The target is a putative quinol monooxygenase from Actinomycetes, and the sequence used here may be a single domain of it.

Target sequence: MLTAILDLSLRPDDLEASLATLREILVDTRAFPGCAGVEVLVDTTDPTHVVVFERWDSDEADAAYRAWRAGEGASGLGDLLAAPPTLTRFHTVD

The binder is a 119-residue nanobody, numbered sequentially along its chain rather than by an antibody scheme.

Starting design: QVQLQESGGGLVQAGGSLRLSCAASGITVSRSVVAWYRQTPGKQRERIAIIFTSGSTNYVDSVKGRFTISRDDAKNTMYLQMNSLIPEDTAVYYCNLGTASLEGSEEFWGRGTQVTVSS

In silico complex, binder last:
Amino acid sequence: MLTAILDLSLRPDDLEASLATLREILVDTRAFPGCAGVEVLVDTTDPTHVVVFERWDSDEADAAYRAWRAGEGASGLGDLLAAPPTLTRFHTVD
Amino acid sequence: QVQLQESGGGLVQAGGSLRLSCAASGITVSRSVVAWYRQTPGKQRERIAIIFTSGSTNYVDSVKGRFTISRDDAKNTMYLQMNSLIPEDTAVYYCNLGTASLEGSEEFWGRGTQVTVSS
């Protein structure tokens, strides 16, 4: 089980629309082979700071998903962002 | 109210073909992930084909090259073309639709249609 944390800084000009677009992007993510779940978290002190919490069955599933988004599955996520996103990966120990 | 109606199942000889249809109402197929699953008695449902919202497709190895998933956005309908059928393809086939919602995502299922492949 791999956890991927995608840290996003959204453009402030229409946060409701940006979240709606993010939900549409994540439909494919949730359906991608080996995805075990996705949660979208909004910072309680900064509504432009959003974290996408992803669980993957394996390192291979996560890698395949990233490769797909880099090619055929390109989503336009970058159009929503005020700054480049950060992706950090974790393995569960407990 | 979202409704999915499958059709096109039935009995077919090995080596034959069938085309399954799934008509959707209350939801737009073009903005959804659309998939076909199948289930044999005593086993979990298996997703065998998917079209992502991007238009990209994916298939399990057992059906690659024989089955084709497609959608007709004008008819709000998705299809599964099944060629070179073998007895192991006998199952109940379900259409499945996933979309964005205010709670994150939402998933809908058809009632299923029986496909029986005789030797």
């Amino acid at each position: 089980m791999l956890t991927a944390i995608l840290d996003l800084s959204l453009r402030p000009d229409d946060l409701e629309a940006s979240l709606a677009t993010l939900r549409e992007i994540l439909v494919d993510t949730r359906a991608f082979p080996g995805c075990a779940g996705v949660e979208v978290l909004v910072d309680t002190t900064d509504p432009t700071h959003v974290v996408v919490f992803e669980r993957w069955d394996s390192d291979e599933a996560d890698a395949a998903y990233r490769a797909w988004r880099a090619g055929e599955g390109a989503s336009g996520l970058g159009d929503l962002l005020a700054a480049p996103p950060t992706l950090t990966r974790f393995h569960t120990v407990d | 109210q979202v409704q999915l109606q499958e059709s096109g199942g039935g009995l077919v000889q090995a080596g034959g073909s069938l085309r399954l249809s799934c008509a959707a109402s209350g939801i737009t197929v073009s903005r959804s992930v659309v998939a076909w699953y199948r289930q044999t008695p005593g086993k979990q449902r298996e997703r065998i084909a998917i079209i992502f919202t991007s238009g990209s497709t994916n298939y399990v190895d057992s059906v690659k090259g024989r089955f084709t998933i497609s959608r007709d956005d004008a008819k709000n309908t998705m299809y599964l073309q099944m060629n070179s059928l073998i007895p192991e393809d006998t199952a109940v086939y379900y259409c499945n639709l996933g979309t964005a919602s205010l709670e994150g995502s939402e998933e809908f299922w058809g009632r299923g249609t029986q496909v029986t492949v005789s030797s």

The site comprises the target's helical residues E16, R23, E24, V27, D28, R30, A31, W68 and R69, and its loop residues F32, P33, E72, G73 and A74. All structures and binding outcomes described here are computed, not measured.

At the start, the binder's CDR2 places F52 against target D28, A31, F32 and W68. Its T53 and S54 hydrogen-bond to D28, and its S56 to W68. Elsewhere on the binder, V33 rests on target V27, D28 and A31, framework R47 bonds to the backbone of A31, and A100 lies against R23 and E24. Each step makes one or more swaps in the running best and is compared with it.

## Step 1: S101T

S101T, in CDR3, is predicted to impair binding. Serine and threonine alike only graze target R23, so the contacts do not explain the loss. The starting design remains the running best.

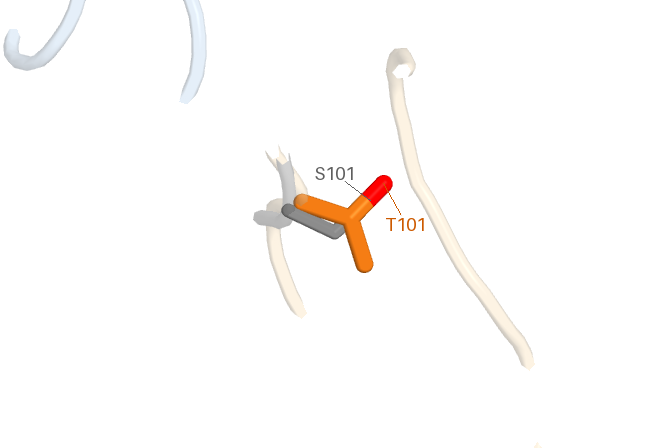
S101T, with the old side chain gray and the new one orange; target residues, blue in these close-ups, are too distant to be drawn here. Here and below, any dashes link polar atoms that lie close in one sampled model; a bond that most other predictions lack is treated as absent in the text.

## Step 2: F52W and G104H

The predicted effect of F52W with G104H is strongly negative, and the pair is dropped. The variant cannot be placed reliably on the target. Tryptophan may be too large for the space F52 fills among target D28, A31, F32 and W68, although histidine could also strain CDR3, where a flexible glycine skimmed target R23 and R30.

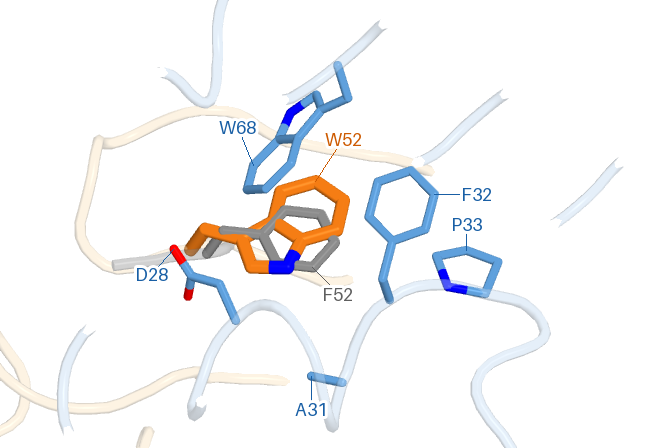
F52W laid onto the earlier pose, with target D28, A31, F32, P33 and W68.

## Step 3: S54D, G98P and L102V

Together, S54D, G98P and L102V are predicted to be very harmful, and none is kept. No dependable binding pose emerges. Aspartate would bring a negative charge beside target D28, to which the S54 backbone bonds, while proline could distort CDR3 near target V27. L102 has only slight contact with target R23, but no single swap can be blamed.

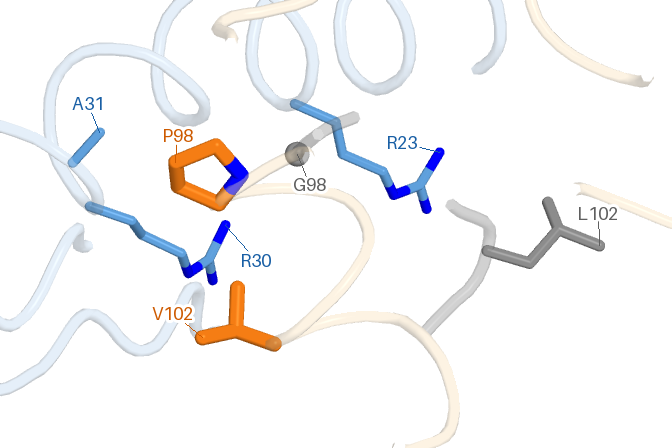
L102V and G98P laid onto the earlier pose, with target R23, R30 and A31.

## Step 4: V33A, S101T and L102R

V33A, S101T and L102R are jointly predicted to improve binding, and all enter the running best. Alanine in CDR1 withdraws from target V27, D28 and A31, while positions 101 and 102 still only brush R23. The binder's T53 now reaches V27, and its S105 hydrogen-bonds to R30, so a smaller residue at 33 may let its neighbours settle closer. Since S101T alone is unfavorable, the gain probably owes more to the other swaps.

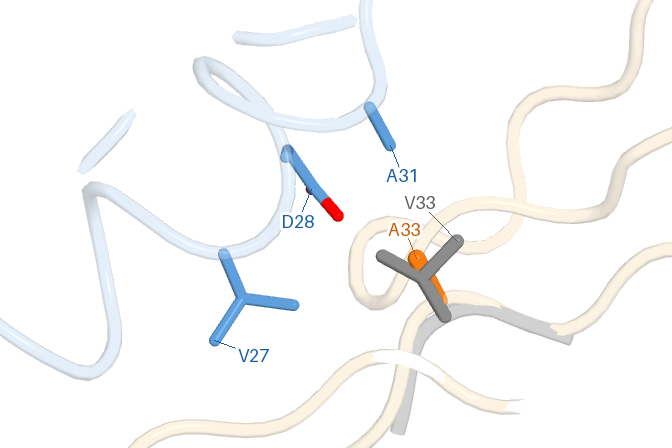
V33A beside target V27, D28 and A31.

## Step 5: I50L, F52L and T53N

The CDR2 swaps I50L, F52L and T53N are predicted to be highly deleterious and are discarded. The binder repositions, with L50 meeting target P33. L52 holds F32 and W68 but lets go of D28 and A31, while N53 retains only the backbone bond to D28. Hydrogen bonds from binder S56 to target E72 and from S105 to R30 also disappear. A loosened grip around D28 is a plausible cause.

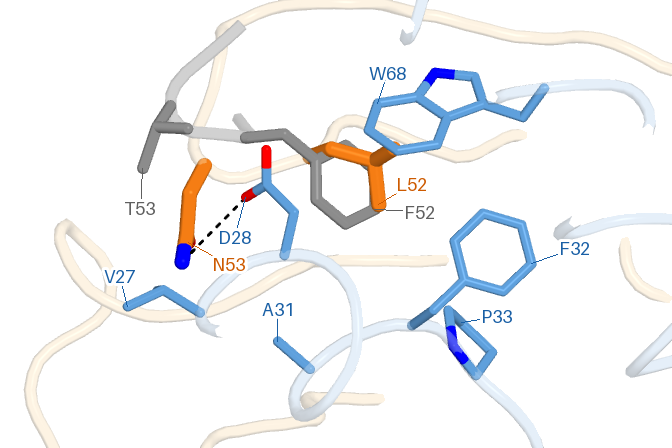
F52L and T53N with target V27, D28, A31, F32, P33 and W68.

## Step 6: S54V and S105T

For S54V with S105T the predicted effect is positive, and both join the running best. Valine preserves the backbone bond to target D28 and adds nonpolar contact with W68 and G73. T105 gives up serine's hydrogen bond to target R30, binder S56 loses its packing against W68 and its bond to E72, and binder R102 nears the like-charged R23. Valine's new packing likely outweighs these costs, though it is not tested alone.

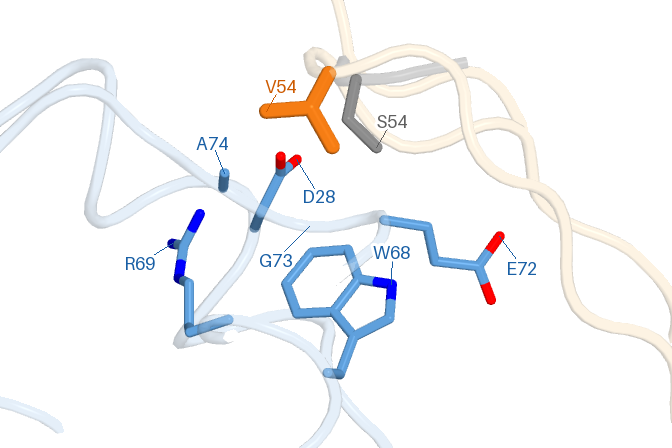
S54V with target D28, W68, R69, E72, G73 and A74.

## Step 7: S56Y and T101A

S56Y and T101A are predicted to be neutral as a pair, leaving the running best unchanged. Tyrosine lies against target W68 and E72 but forfeits serine's hydrogen bond to W68, perhaps an even trade. Position 101 stays marginal to the interface, and binder R102 gains a backbone hydrogen bond with target R23.

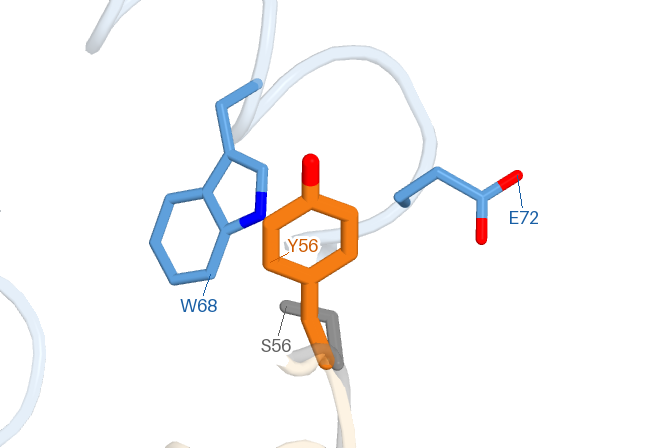
S56Y beside target W68 and E72.

## Step 8: F52P and T99N

F52P with T99N is predicted to impair binding severely, and neither is retained. The model finds no convincing placement for the binder. Proline removes the aromatic ring that spans target D28, A31, F32 and W68 and constrains the CDR2 backbone. That seems a likelier cause than the change at T99, which only skims target V27.

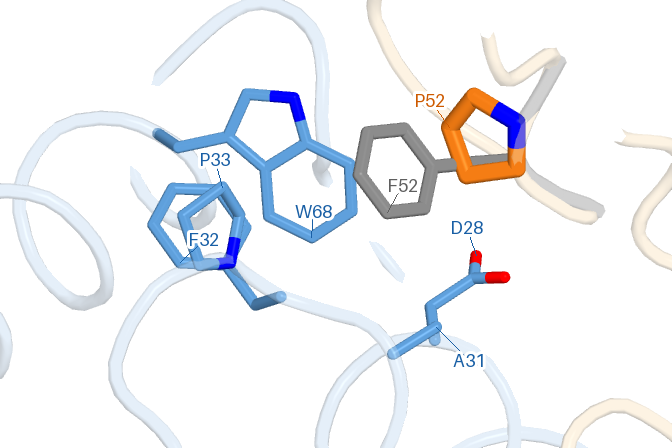
F52P laid onto the earlier pose, with target D28, A31, F32, P33 and W68.

## Step 9: R102E, G104D and T105A

The CDR3 combination R102E, G104D and T105A is predicted to be harmful and is set aside. In the running best, R102 forms a salt bridge with target E16 despite the nearby R23. Glutamate loses that bridge, and neither new acidic residue engages the target consistently, even with R23 and R30 in the vicinity. New packing of A105 against R30 and of binder S56 against W68 apparently cannot compensate.

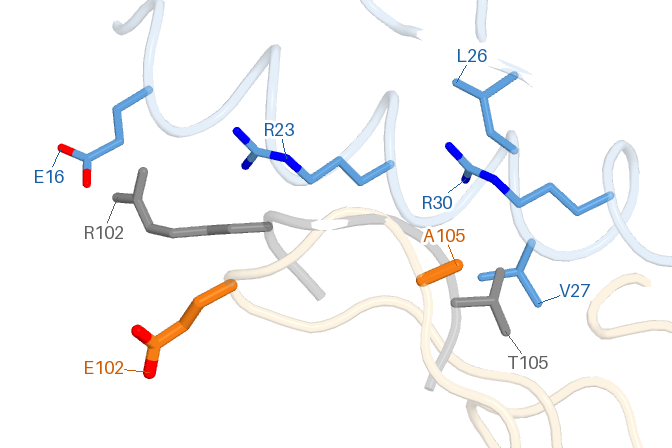
R102E and T105A with target E16, R23, L26, V27 and R30.

## Step 10: N58F

N58F is predicted to be beneficial and is carried into the running best. Where asparagine just reaches target P33, phenylalanine sits against F32, P33 and W68. Binder S56 also regains its packing against W68 and its hydrogen bond to E72. This swap stands alone, so the credit is its own, and the likely reason is that an aromatic ring suits this patch of nonpolar rings.

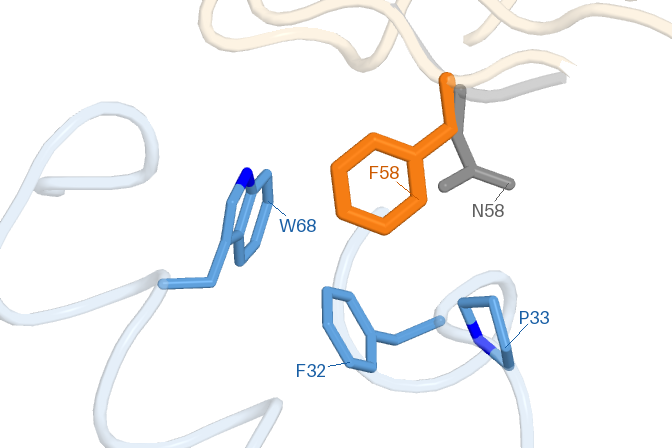
N58F beside target F32, P33 and W68.

## Step 11: T53K and T57S

The predicted effect of T53K and T57S is negative, so the running best stands. Lysine reaches target E24 and keeps the backbone bond to D28, but loses threonine's side-chain bond to D28 and its close fit against V27 and D28. Binder S56 also loosens from W68 and E72. Position 57 makes no lasting contact in either form, which points tentatively to the loss of T53.

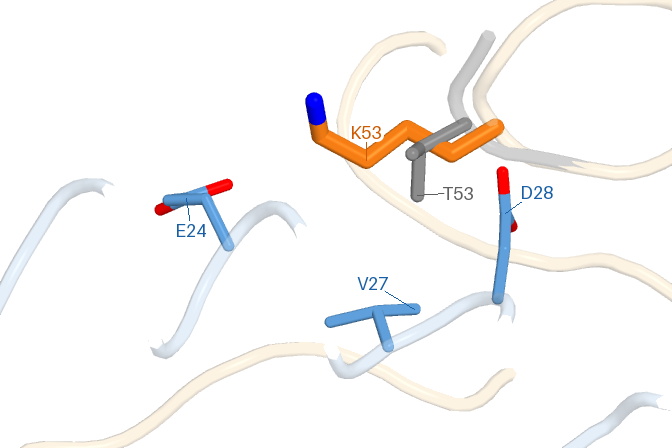
T53K with target E24, V27 and D28.

## Step 12: A33G, R102K and G104P

A33G, R102K and G104P are predicted to be strongly deleterious and are not adopted. The binder sits differently, with K102 bonding to the backbone of target R30, A31 and F32 in place of arginine's salt bridge to E16. Binder A100 leaves R23 and E24, P104 is out of contact, and G33 only grazes V27. Proline may reshape CDR3, but the swaps cannot be separated.

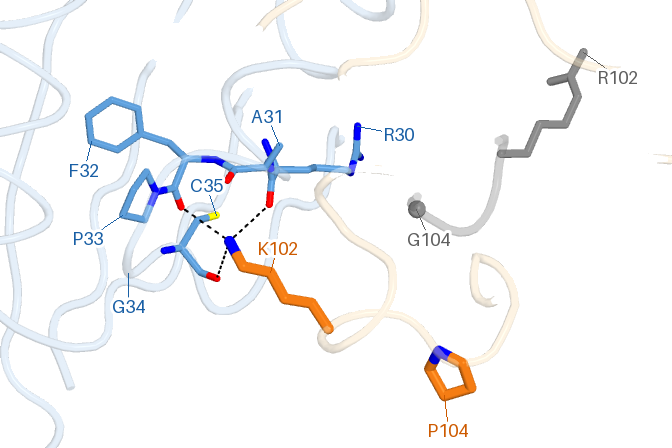
R102K and G104P, with the old binder laid onto the new pose, beside target R30, A31, F32, P33, G34 and C35.

## Step 13: F52Y and A100F

F52Y and A100F are predicted to do great harm to binding, and both are dropped. The complex has no trustworthy pose. Tyrosine adds a hydroxyl in the largely nonpolar space by target A31, F32 and W68, while phenylalanine puts a ring where a methyl group meets R23 and E24. Either could crowd the interface.

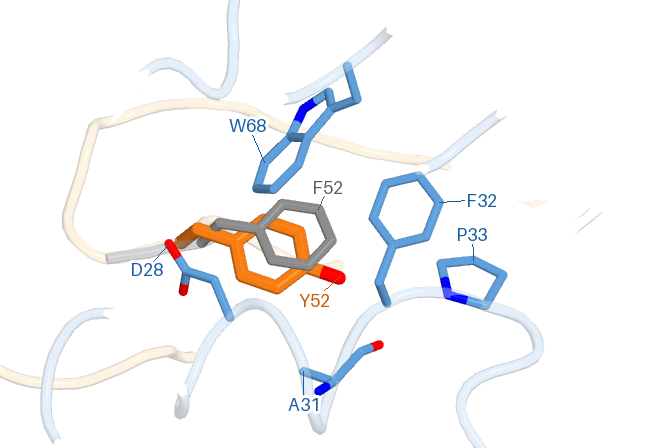
F52Y laid onto the earlier pose, with target D28, A31, F32, P33 and W68.

## Step 14: T57L and A100V

With T57L and A100V, the predicted effect is sharply negative, and the running best is unchanged. Valine still contacts target R23 and E24, and position 57 stays clear of the target. Binder T105 gains a hydrogen bond to R30, but F58 loses F32 and W68. Either extra bulk at 100 or a change next to F58 might unseat that ring.

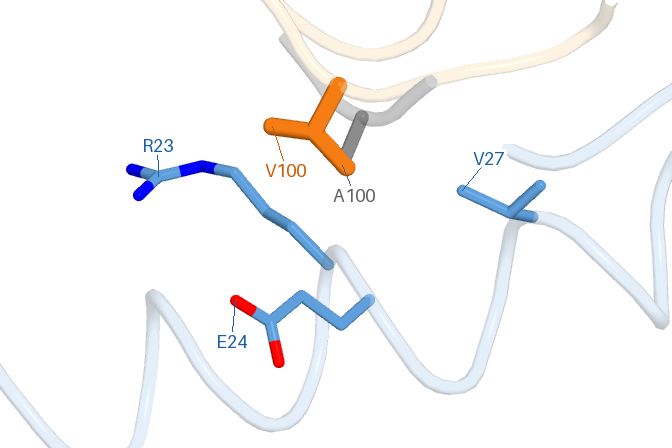
A100V with target R23, E24 and V27.

## Step 15: T53F and S56V

T53F with S56V is predicted to be very harmful and is not kept. Like lysine before it, F53 reaches target E24 and lacks the side-chain bond to D28. Valine cannot make serine's hydrogen bonds to W68 and E72. Binder V54 also parts from G73, and F58 from F32 and P33, despite gains by T105 at V27 and R30. The small hydroxyl-bearing residues seem to help seat all of CDR2.

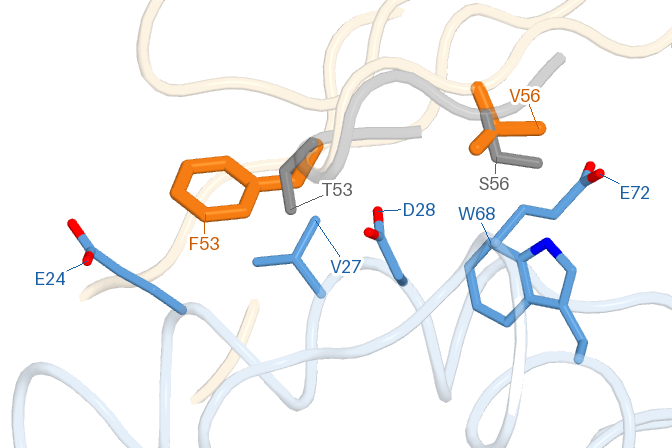
T53F and S56V with target E24, V27, D28, W68 and E72.

## Step 16: G98I and T105I

G98I and T105I are predicted to be harmless but bring no clear gain, so neither is carried forward. I98 settles against target V27, R30 and A31, and I105 against L26 and R30, while binder R102 moves off R23. This area evidently has room for nonpolar bulk, though the contacts do not explain why filling it earns nothing.

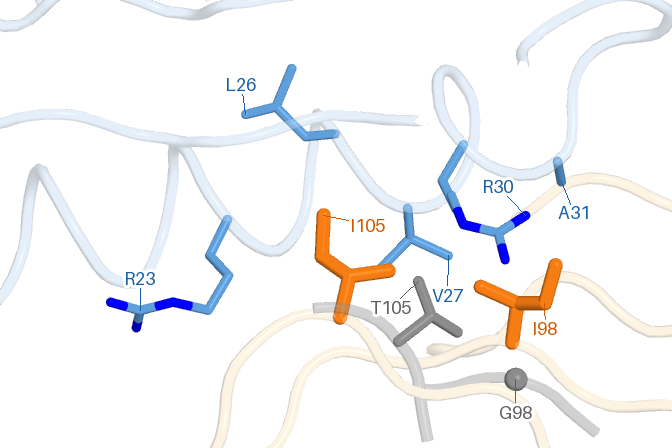
T105I and G98I with target R23, L26, V27, R30 and A31.

## Step 17: T57Q, A100L and R102F

T57Q, A100L and R102F are predicted to impair binding greatly and are discarded. Leucine keeps contact with target R23 and E24, but F102 loses arginine's hold on E16 and R23, and Q57 stays off the target. Binder T105 bonds to R30 without rescuing the design. The lost salt bridge and crowding at 100 are both plausible causes.

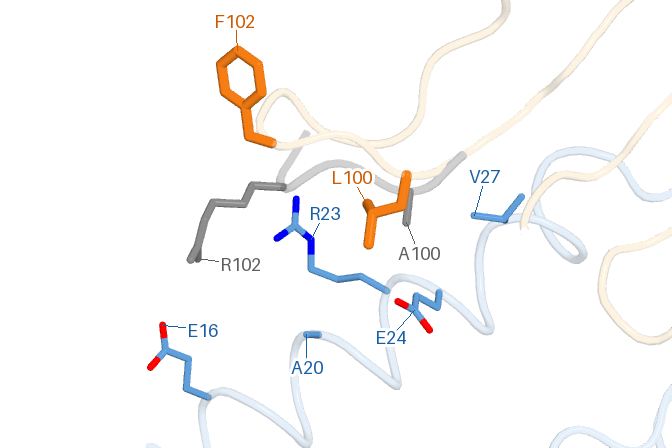
A100L and R102F with target E16, A20, R23, E24 and V27.

## What the target wants from a binder

The overall best design comes from step 10 and carries V33A, S54V, N58F, S101T, L102R and S105T. It is predicted to bind far better than the start, with a confidently modelled interface.

Final design: QVQLQESGGGLVQAGGSLRLSCAASGITVSRSAVAWYRQTPGKQRERIAIIFTVGSTFYVDSVKGRFTISRDDAKNTMYLQMNSLIPEDTAVYYCNLGTATREGTEEFWGRGTQVTVSS

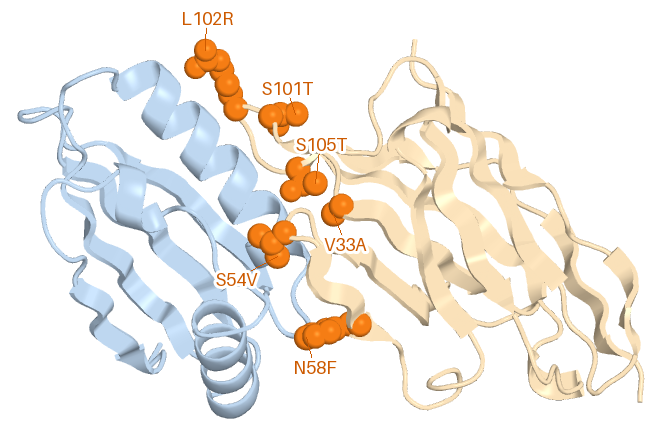
The final complex, with the target pale blue, the binder pale orange and side chains that differ from the start as orange spheres.

The predictions favor a binder anchored by CDR2. Phenylalanines at 52 and 58 and valine at 54 cover the largely nonpolar surface formed by target A31, F32, P33, W68 and G73. Among them, small hydroxyl side chains suit the polar partners: T53 bonds to target D28, and S56 to W68 and E72, although a design with tyrosine at 56 is tolerated.

Around this core, the predictions favor alanine at binder positions 33 and 100, and arginine at 102 to pair with target E16. The binder's R31 forms a salt bridge with target E24 and its R47 bonds to the backbone of A31, but neither is varied. Positions 98 and 105 accept isoleucines without predicted benefit.

The changes to avoid are replacing the binder's F52, T53 or R102, enlarging A100, and putting proline into CDR2 or CDR3. Each occurs only alongside other swaps, so these cautions rest on recurring patterns. Of the favorable swaps, only N58F, the aromatic ring against target F32, P33 and W68, is predicted to help on its own evidence.